# Variants of an antibody Fv against a Lactobacillales antitoxin

The target was an antitoxin from Lactobacillales: MLKSQYGIFKYPDGDIRLSIKFLDENYQTLGEFFIIEVNTFYPHIYKELEAVVTGQKEESDFGGNMLNIDIGKEETEVYYQMDDESLGEPCFISTDELYKLVLEWKEMEEKMHRGEDIFPVILED

The starting Fv, numbered sequentially along each chain, was: VH: QVQLVQSGAEVKKPGASVKVSCKASGYTFTDSVMHWVRQAPGQGLEWMGYISSELRITKYNEKFRGKATMTSDTSASTAYMELSSLRSDDTAVYYCARSTPYGFSMDYWGQGTTVTVSS VL: DIVMTQSPSTLSASVGDRVTITCKASQDIFDALAWYQQKPGKAPKLLISDYNKLQSGVPSRFSGSGSGTEFTLTISSLQPDDFATYFCQQFRSAPQTFGQGTKLEIK

Predicted complex (target, then binder):
């Protein structure tokens, strides 16, 4: 399992959003996928991942506002929608691990909104 | 309080260029995405693209690729959009608008910059 | 590109009326829809994000509903301040696109 740290972004209007940072810097793109796309499209991303993990589909994909995932049976690629000129590098993660992380993300988001303590270490900007 | 203040109106001749600025205050500039939206006279809204200075990503609507160039100066909390090779049909009001990275609904807008292209 | 089609293009109504504006997407946009109000000479103002989430400071007479490809903005009791042009916007995928607008005029 990739090691990660959850954080909370607090906005001036009082709104709060969950964030994540992976300790392995090669997974920066995966962190952005959670912050941007999972925050926005969780039910749909979860559904596509579940379909592949449970064998309903051999493969799938999802594209959001900035990032895409290509979901294979064993491995999922996470990458920016930019063409060859993109500054971000693709990440590869086991599909089973990504599925578990998406479930964990949702659990942590719900705890955050209930005001529960979700982490021993706060991610800083 | 979040505020986006754009540079003033511009009158240009065909073939010229113009650079519109959008200075942000009241939030951490790098935590947000800056969009540019145009509105031609009597027309609807047209999304031109966005810039995320933190991610170092710029995405253009293909209609404006090569016409618009979006940049930012993080130290000045300012986004820029330059329009090149101006034509009369580039006459419009140009808005900057911010969103969070979590969804591209635009919660704060600049006041707009009118660019008029006439010979 | 995802095409957003609003109806009607123009709507005449009286103060106190209940009005609805419909926005139809050319493909499934899930719940990634926003509604904006624009008055002449002013920038658009976000009313509703994520199809039904009312923005802070927006009167409760505004509400949004729908899903997938069809969305509705409702004003339950029209006030003088509500005469404006209304736009929907999808943020499912780039390029983000707006509906053509609905001009709400006093009758």
């Amino acid at each position: 399992m990739l090691k990660s740290q959850y954080g909370i972004f607090k906005y001036p209007d009082g709104d709060i959003r969950l964030s994540i940072k992976f300790l392995d810097e090669n997974y920066q793109t995966l962190g952005e996928f959670f912050i941007i796309e999972v925050n926005t499209f969780y039910p749909h991303i979860y559904k596509e991942l579940e379909a592949v993990v449970t064998g309903q589909k051999e493969e799938s994909d999802f594209g959001g506002n900035m990032l895409n995932i290509d979901i294979g049976k064993e491995e999922t690629e996470v990458y920016y929608q930019m063409d060859d000129e993109s500054l971000g590098e693709p990440c590869f993660i086991s599909t089973d691990e990504l599925y578990k992380l998406v479930l964990e993300w949702k659990e942590m988001e719900e705890k955050m909104h209930r005001g529960e303590d979700i982490f021993p270490v706060i991610l800083e900007d | 309080q979040v505020q986006l203040v754009q540079s003033g109106a511009e009158v240009k001749k065909p073939g010229a260029s113009v650079k519109v600025s959008c200075k942000a205050s009241g939030y951490t500039f790098t935590d947000s995405v800056m969009h540019w939206v145009r509105q031609a006279p009597g027309q609807g809204l047209e999304w031109m693209g966005y810039i995320s200075s933190e991610l170092r990503i710029t995405k253009y609507n293909e209609k404006f690729r090569g016409k618009a160039t979006m940049t930012s100066d993080t130290s000045a909390s300012t986004a820029y959009m330059e329009l090149s090779s101006l034509r009369s049909d580039d006459t419009a009001v140009y808005y900057c608008a911010r969103s969070t990275p979590y969804g591209f609904s635009m919660d704060y807008w600049g006041q707009g910059t009118t660019v008029t292209v006439s010979s | 590109d995802i095409v957003m089609t609003q109806s009607p293009s123009t709507l005449s109504a009286s103060v106190g009326d209940r009005v609805t504006i419909t926005c139809k997407a050319s493909q499934d946009i899930f719940d990634a829809l926003a509604w904006y109000q624009q008055k002449p000479g002013k920038a658009p103002k976000l009313l509703i994000s994520d199809y039904n989430k009312l923005q802070s400071g927006v009167p409760s007479r505004f509400s949004g509903s729908g899903s997938g490809t069809e969305f509705t903005l409702t004003i339950s009791s029209l006030q003088p301040d509500d005469f404006a042009t209304y736009f929907c916007q999808q943020f499912r995928s780039a390029p983000q696109t707006f509906g053509q607008g609905t001009k709400l005029e006093i009758k």

All structures and outcomes here were computed predictions, and none was checked by experiment.

## Mutant 1

What heavy-chain K59W with light-chain F30T and Q96S did, basically, was reduce predicted binding. Light-chain Phe30 had rested against target Phe41, His44 and Phe62, while the other two residues only grazed the target. Losing that aromatic packing was a plausible cost, but the mutant had no reliable pose and the edits were not separated.

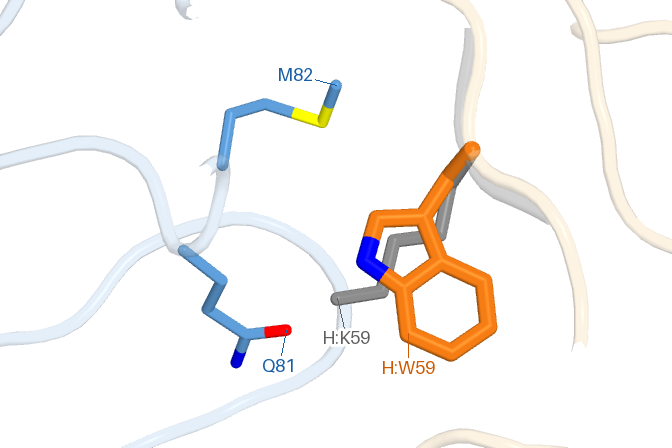
Heavy-chain K59W overlaid on the parent pose, with the old side chain in gray, the new one in orange, and target Gln81 and Met82 in blue. Only one of the repeated predictions is pictured each time, with dashes for its possible hydrogen bonds; the text follows the consensus of the predictions, so the two can differ.

## Mutant 2

When introduced into this binder, heavy-chain R56Y and Y102D with light-chain R92F severely impaired predicted binding. Heavy-chain Tyr102, in CDR-H3, had packed against target Tyr11, Arg17 and Ile35, and heavy-chain Arg56 against target Leu87. Light-chain Arg92 had hydrogen-bonded to the backbone of target Gly63. Aspartate offers no ring and phenylalanine no side-chain donor, so either could have hurt, though no dependable pose emerged.

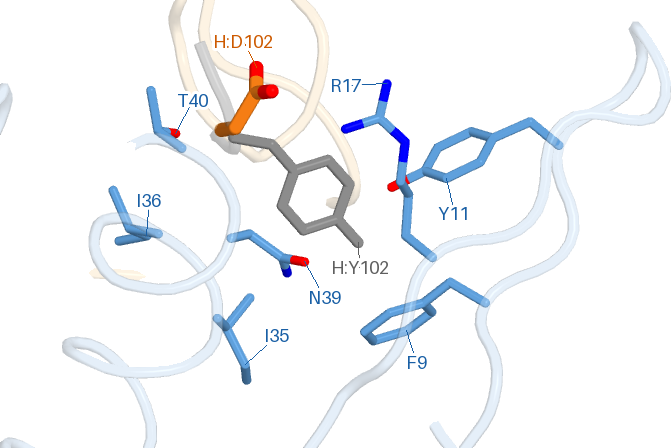
Heavy-chain Y102D overlaid on the parent pose near target Tyr11, Arg17, Ile35 and Thr40.

## Mutant 3

When heavy-chain E54R was introduced into the parent sequence, predicted binding declined sharply. Glu54, in CDR-H2, had made no steady target contact, and the mutant could not be placed with confidence, so the contacts did not explain the drop.

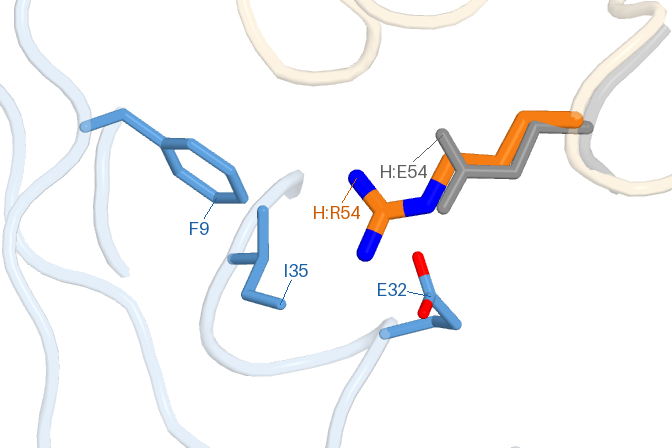
Heavy-chain E54R overlaid on the parent pose near target Phe9, Glu32 and Ile35.

## Mutant 4

Now, when it came to heavy-chain Y50I, G103A and F104W, modelled binding got much worse. Heavy-chain Tyr50 and Phe104 had both leaned on target Met66, with Phe104 also meeting target Asn65 and Gly103 just brushing it. Reshaping these side chains together may have spoiled a close fit, but the new pose was too uncertain to say.

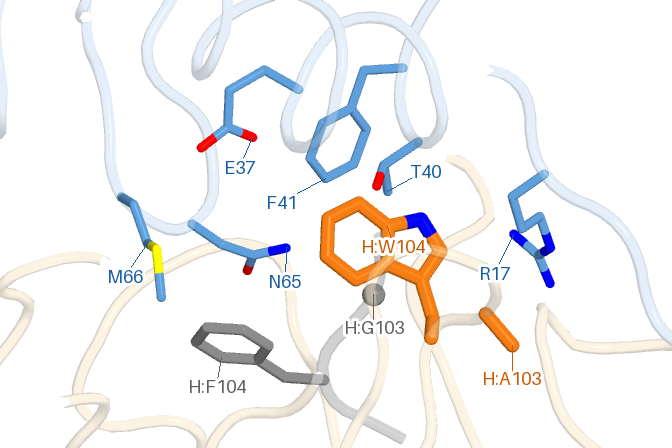
Heavy-chain F104W and G103A overlaid on the parent pose near target Thr40, Asn65 and Met66.

## Mutant 5

The predicted effect of heavy-chain S32Y and K59L with light-chain F91A, judged against the parent sequence, was a large improvement. In CDR-H1, Tyr32 reached target Tyr11, where serine had made no steady contact. Heavy-chain Leu59 settled against target Gln81 and Met82, whereas lysine had only skimmed Gln81. Light-chain Ala91 gave up a faint contact with target Phe41.

The backbones of heavy-chain Pro101 and Tyr102 also gained hydrogen bonds to target Asn65. Added packing and a better-seated CDR-H3 may both have helped, though no edit could be credited alone. This mutant became the parent sequence.

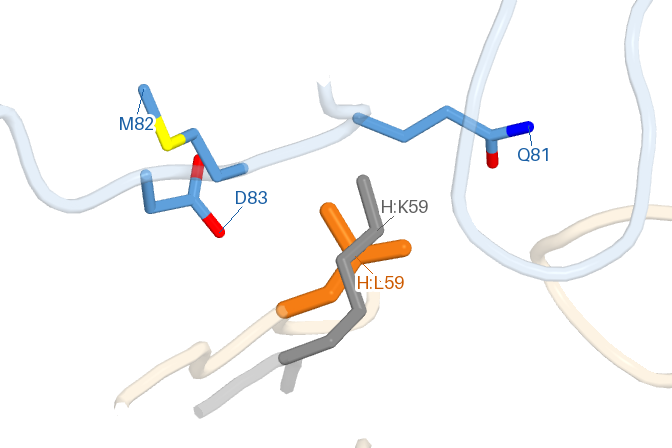
Heavy-chain K59L beside target Gln81, Met82 and Asp83.

## Mutant 6

What heavy-chain R56S, P101G and Y102F did was greatly reduce predicted binding. Arg56 had lain against target Leu87 and Pro101 against target Ile36, while Tyr102 had hydrogen-bonded to target Tyr11. Trading rigid proline for flexible glycine may have loosened CDR-H3, although without a trustworthy pose the cause stayed open.

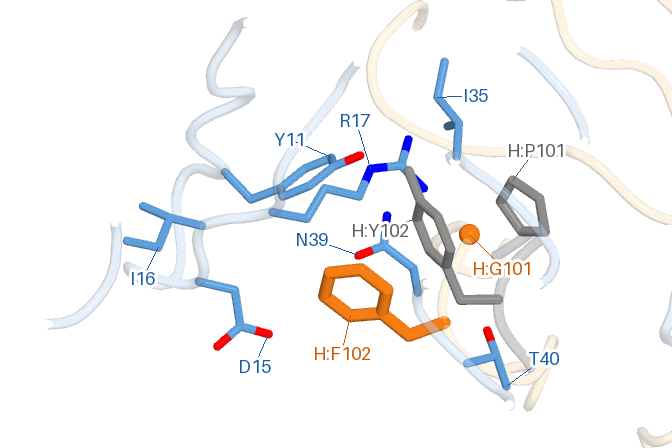
Heavy-chain Y102F and P101G near target Tyr11, Arg17, Asn39 and Thr40.

## Mutant 7

When introduced into the current binder, heavy-chain E54R improved predicted binding. Glutamate had lacked a steady partner, but arginine formed a salt bridge with target Glu32. That apparently outweighed losing heavy-chain Arg56's packing against target Leu87 and a backbone hydrogen bond between heavy-chain Thr58 and target Asp83.

The same edit had fared badly in mutant 3, so the charge pairing probably depended on the interface established in mutant 5. Arg54 was carried forward.

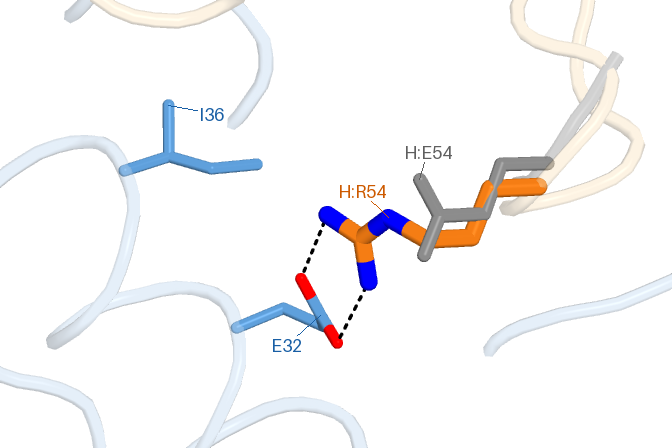
Heavy-chain E54R beside target Glu32 and Ile36.

## Mutant 8

When heavy-chain P101K was introduced into the parent sequence, computed binding declined steeply. Proline had touched target Ile36 and hydrogen-bonded through its backbone to target Asn65. The lysine mutant gave no convincing pose, perhaps because CDR-H3 needed proline's compact, constraining ring.

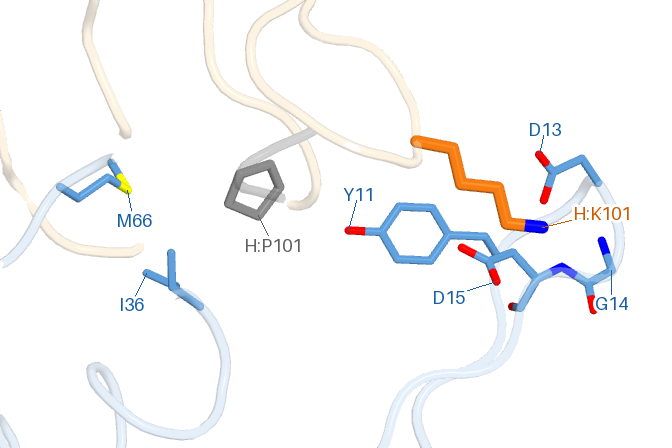
Heavy-chain P101K overlaid on the parent pose near target Tyr11, Asp15, Ile36 and Met66.

## Mutant 9

Now, when it came to heavy-chain S52F, L59F and G103Y, predicted binding got better. Phe52 packed against target Met66, which serine had hardly reached. Phe59 covered target Gln81 and Met82, where leucine by then met only Gln81. Tyr103 exchanged glycine's glancing contact with target Asn65 for a hydrogen bond to target Arg17.

Elsewhere, heavy-chain Leu55 left target Met66, Pro101 left target Ile36, and Tyr102 lost its backbone bond to target Thr40. Aromatic rings pair well with methionine, which may have offset those losses. All three edits entered the parent sequence.

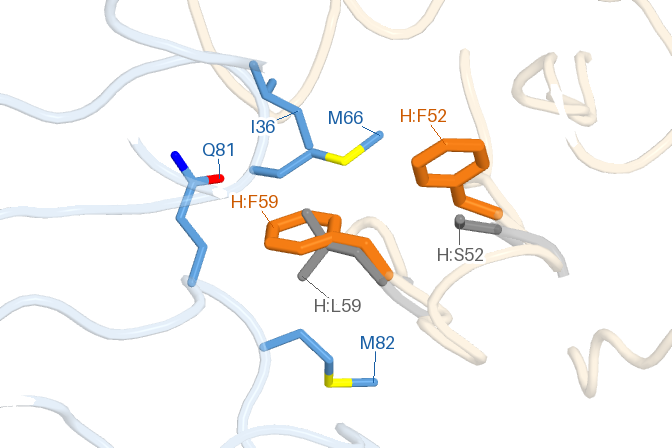
Heavy-chain L59F and S52F with target Ile36, Met66, Gln81 and Met82.

## Mutant 10

The effect of heavy-chain F59K on predicted binding was roughly neutral. Lysine lost the packing with target Gln81 but still lay against Met82, presumably through its aliphatic stem. A ring therefore seemed optional here, and the parent sequence stayed unchanged.

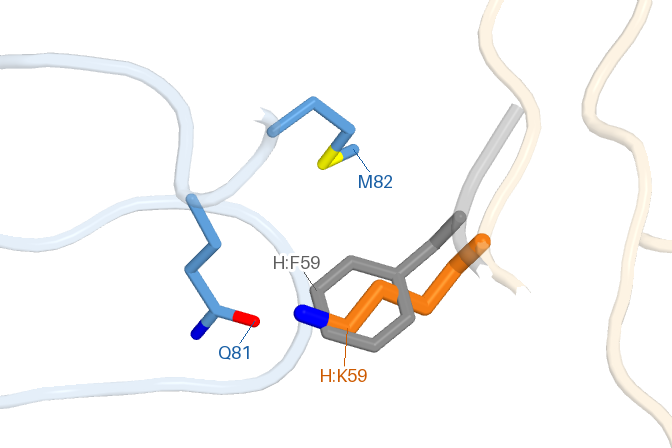
Heavy-chain F59K beside target Gln81 and Met82.

## Mutant 11

What heavy-chain R54K and F59K with light-chain F30Y did was cut predicted binding sharply. Heavy-chain Lys54 kept the positive charge but lost the salt bridge to target Glu32, and Lys59 again held only target Met82. Light-chain Tyr30 retained target Phe41 and His44 but lost Phe62.

Since F59K alone had mattered little, suspicion fell on the other edits or the combination. Lysine may have lacked the reach of arginine's guanidinium group.

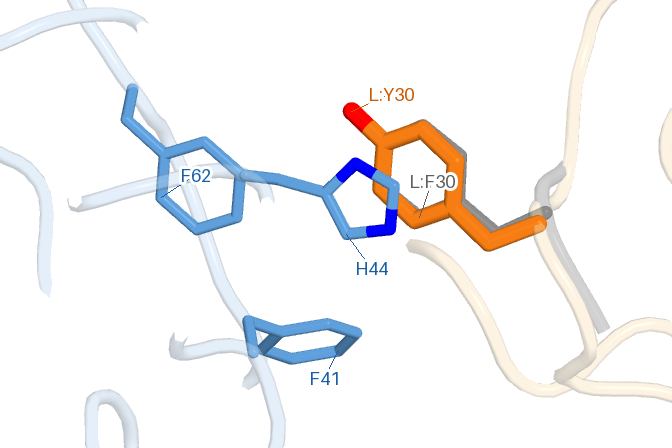
Light-chain F30Y beside target Phe41, His44 and Phe62.

## Mutant 12

When introduced into this binder, heavy-chain Y103G had little effect on modelled binding. The hydrogen bond to target Arg17 disappeared and glycine merely brushed target Asn65, but heavy-chain Tyr102 regained its backbone bond to target Thr40. These changes may have cancelled out. The parent sequence kept Tyr103.

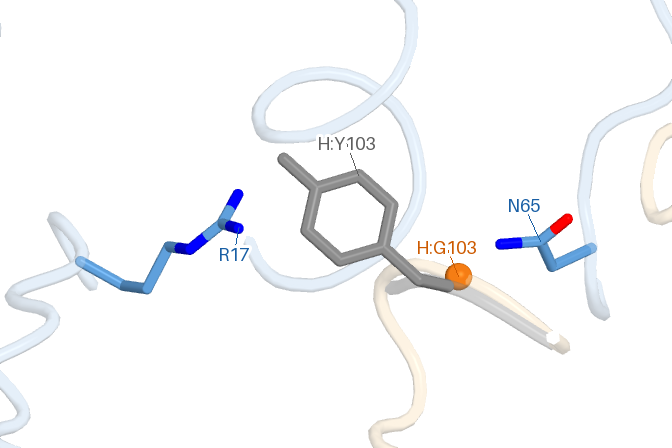
Heavy-chain Y103G near target Arg17 and Asn65.

## Mutant 13

When heavy-chain L55E was introduced into the parent sequence, predicted binding declined heavily. Leucine had nestled against target Glu32 and Tyr80. Glutamate lost Tyr80 and put a negative charge next to Glu32. Repulsion was the likely problem, and renewed contacts from CDR-H3 to target Ile36 and Thr40 did not make up for it.

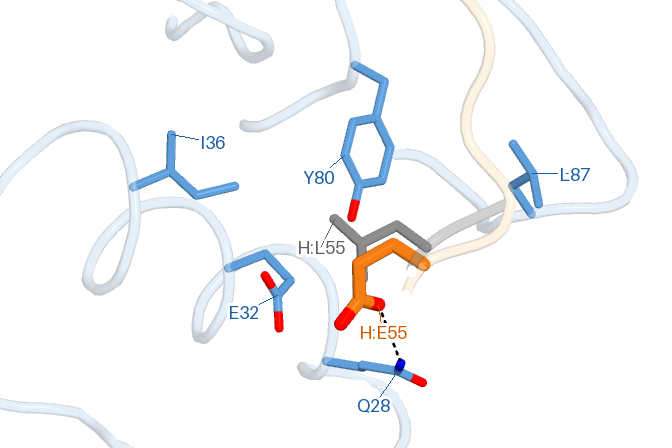
Heavy-chain L55E among target Glu32, Ile36, Tyr80 and Leu87.

## Mutant 14

Now, when it came to heavy-chain Y102F and Y103D with light-chain F30Y, predicted binding stayed about where it was. Heavy-chain Phe102 preserved the packing with target Tyr11, Arg17, Ile36 and Asn39 and the backbone bond to Asn65, suggesting that the ring mattered more than the hydroxyl.

Heavy-chain Asp103 lost the bond to target Arg17, despite its complementary charge, and only grazed Asn65. Light-chain Tyr30 this time kept target Phe62 along with Phe41 and His44. None of these edits was retained.

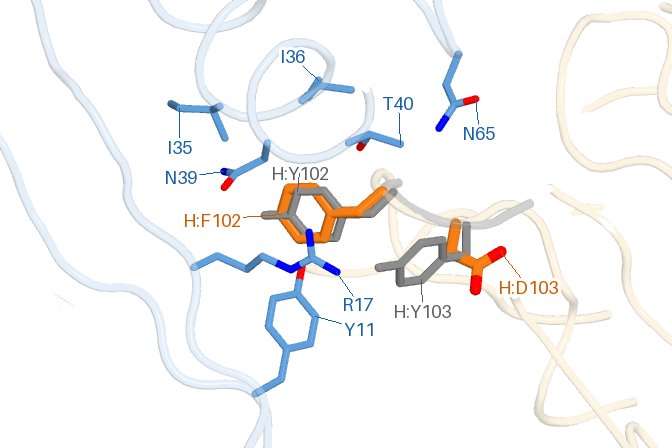
Heavy-chain Y102F and Y103D near target Tyr11, Arg17, Ile36, Asn39 and Asn65.

## Mutant 15

The effect of heavy-chain D31I, L55G and F59L, judged against the parent sequence, was a reduction in predicted binding. Where aspartate had scarcely met target Tyr11, Ile31 packed against it and target Phe9, adding a backbone hydrogen bond to Tyr11. Leu59 kept target Gln81 and Met82. Gly55, however, abandoned target Glu32 and Tyr80 for a light touch on Leu87. The missing leucine plausibly cost more than the new contacts supplied.

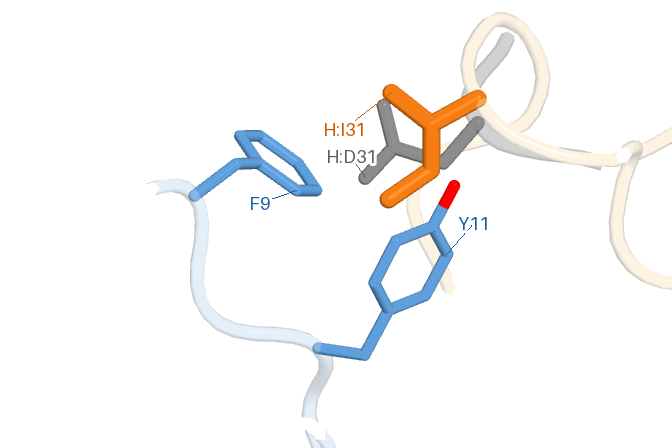
Heavy-chain D31I beside target Phe9 and Tyr11.

## Mutant 16

What heavy-chain Y50W did, basically, was greatly reduce computed binding. Tryptophan kept tyrosine's contact with target Met66 and added Met82, while heavy-chain Tyr102 recovered its backbone bond to target Thr40. The contacts did not account for the loss.

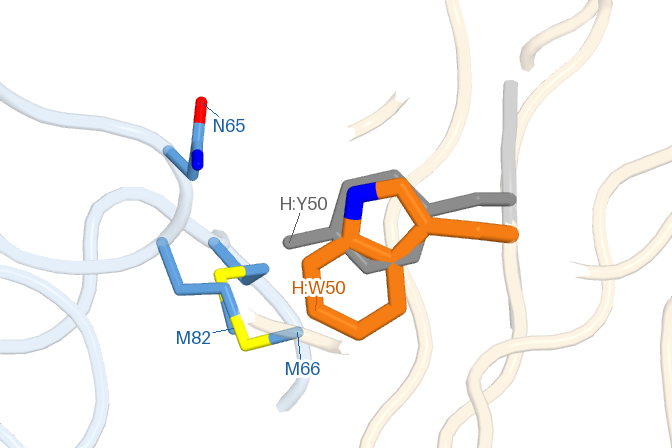
Heavy-chain Y50W beside target Asn65, Met66 and Met82.

## Mutant 17

When introduced into this binder, heavy-chain P101R strongly impaired predicted binding. The backbone bond to target Asn65 was lost, and the Fv took a different pose with arginine against target Phe41 and Gly64. As with lysine, a long, charged side chain seemed a poor substitute for proline in this loop.

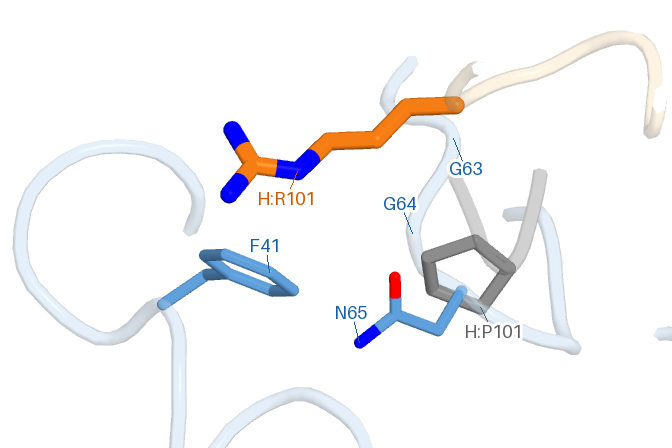
Heavy-chain P101R near target Phe41, Gly64 and Asn65, with the parent overlaid on the mutant's pose.

## What the predictions favored

The best design overall was mutant 9, with a confidently modelled interface and far better predicted binding than the start. It carried heavy-chain S32Y, S52F, E54R, K59F and G103Y, plus light-chain F91A.

Its sequence was: VH: QVQLVQSGAEVKKPGASVKVSCKASGYTFTDYVMHWVRQAPGQGLEWMGYIFSRLRITFYNEKFRGKATMTSDTSASTAYMELSSLRSDDTAVYYCARSTPYYFSMDYWGQGTTVTVSS VL: DIVMTQSPSTLSASVGDRVTITCKASQDIFDALAWYQQKPGKAPKLLISDYNKLQSGVPSRFSGSGSGTEFTLTISSLQPDDFATYFCQQARSAPQTFGQGTKLEIK

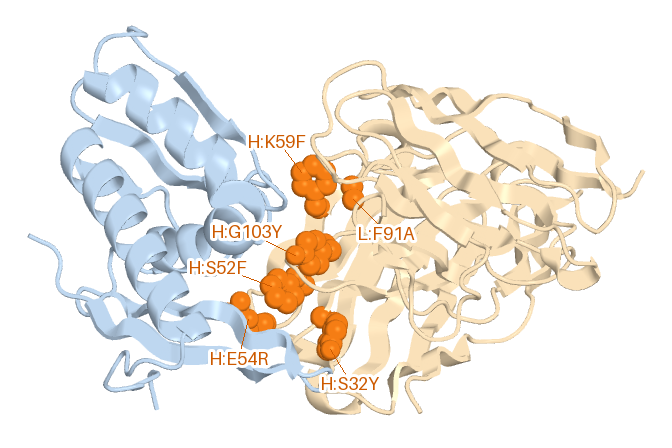
The whole final complex, with the target in pale blue, the binder in pale orange and side chains differing from the start as orange spheres.

The predictions favored a largely aromatic binding surface. Heavy-chain Tyr50, Phe52 and Phe104 gathered around target Met66, heavy-chain Tyr32 met target Tyr11, and light-chain Phe30 covered target Phe41, His44 and Phe62. Nearby, light-chain Arg92 bonded to the backbone of target Gly63. In CDR-H3, the preferred arrangement was proline at 101 and a ring at 102, both with backbone bonds to target Asn65.

Around target Glu32, the predictions favored arginine at heavy-chain 54, once mutant 5's edits were present, beside a hydrophobic leucine at 55. Heavy-chain positions 59 and 103 were more forgiving, accepting lysine and glycine respectively.

The clearest things to avoid in the heavy chain were glutamate at 55, lysine or arginine at 101, and tryptophan at 50. Heavy-chain Lys54, Gly55 and Asp102 and light-chain Thr30 also looked unfavorable, though they appeared only alongside other edits. Extra contacts alone did not guarantee better predicted binding.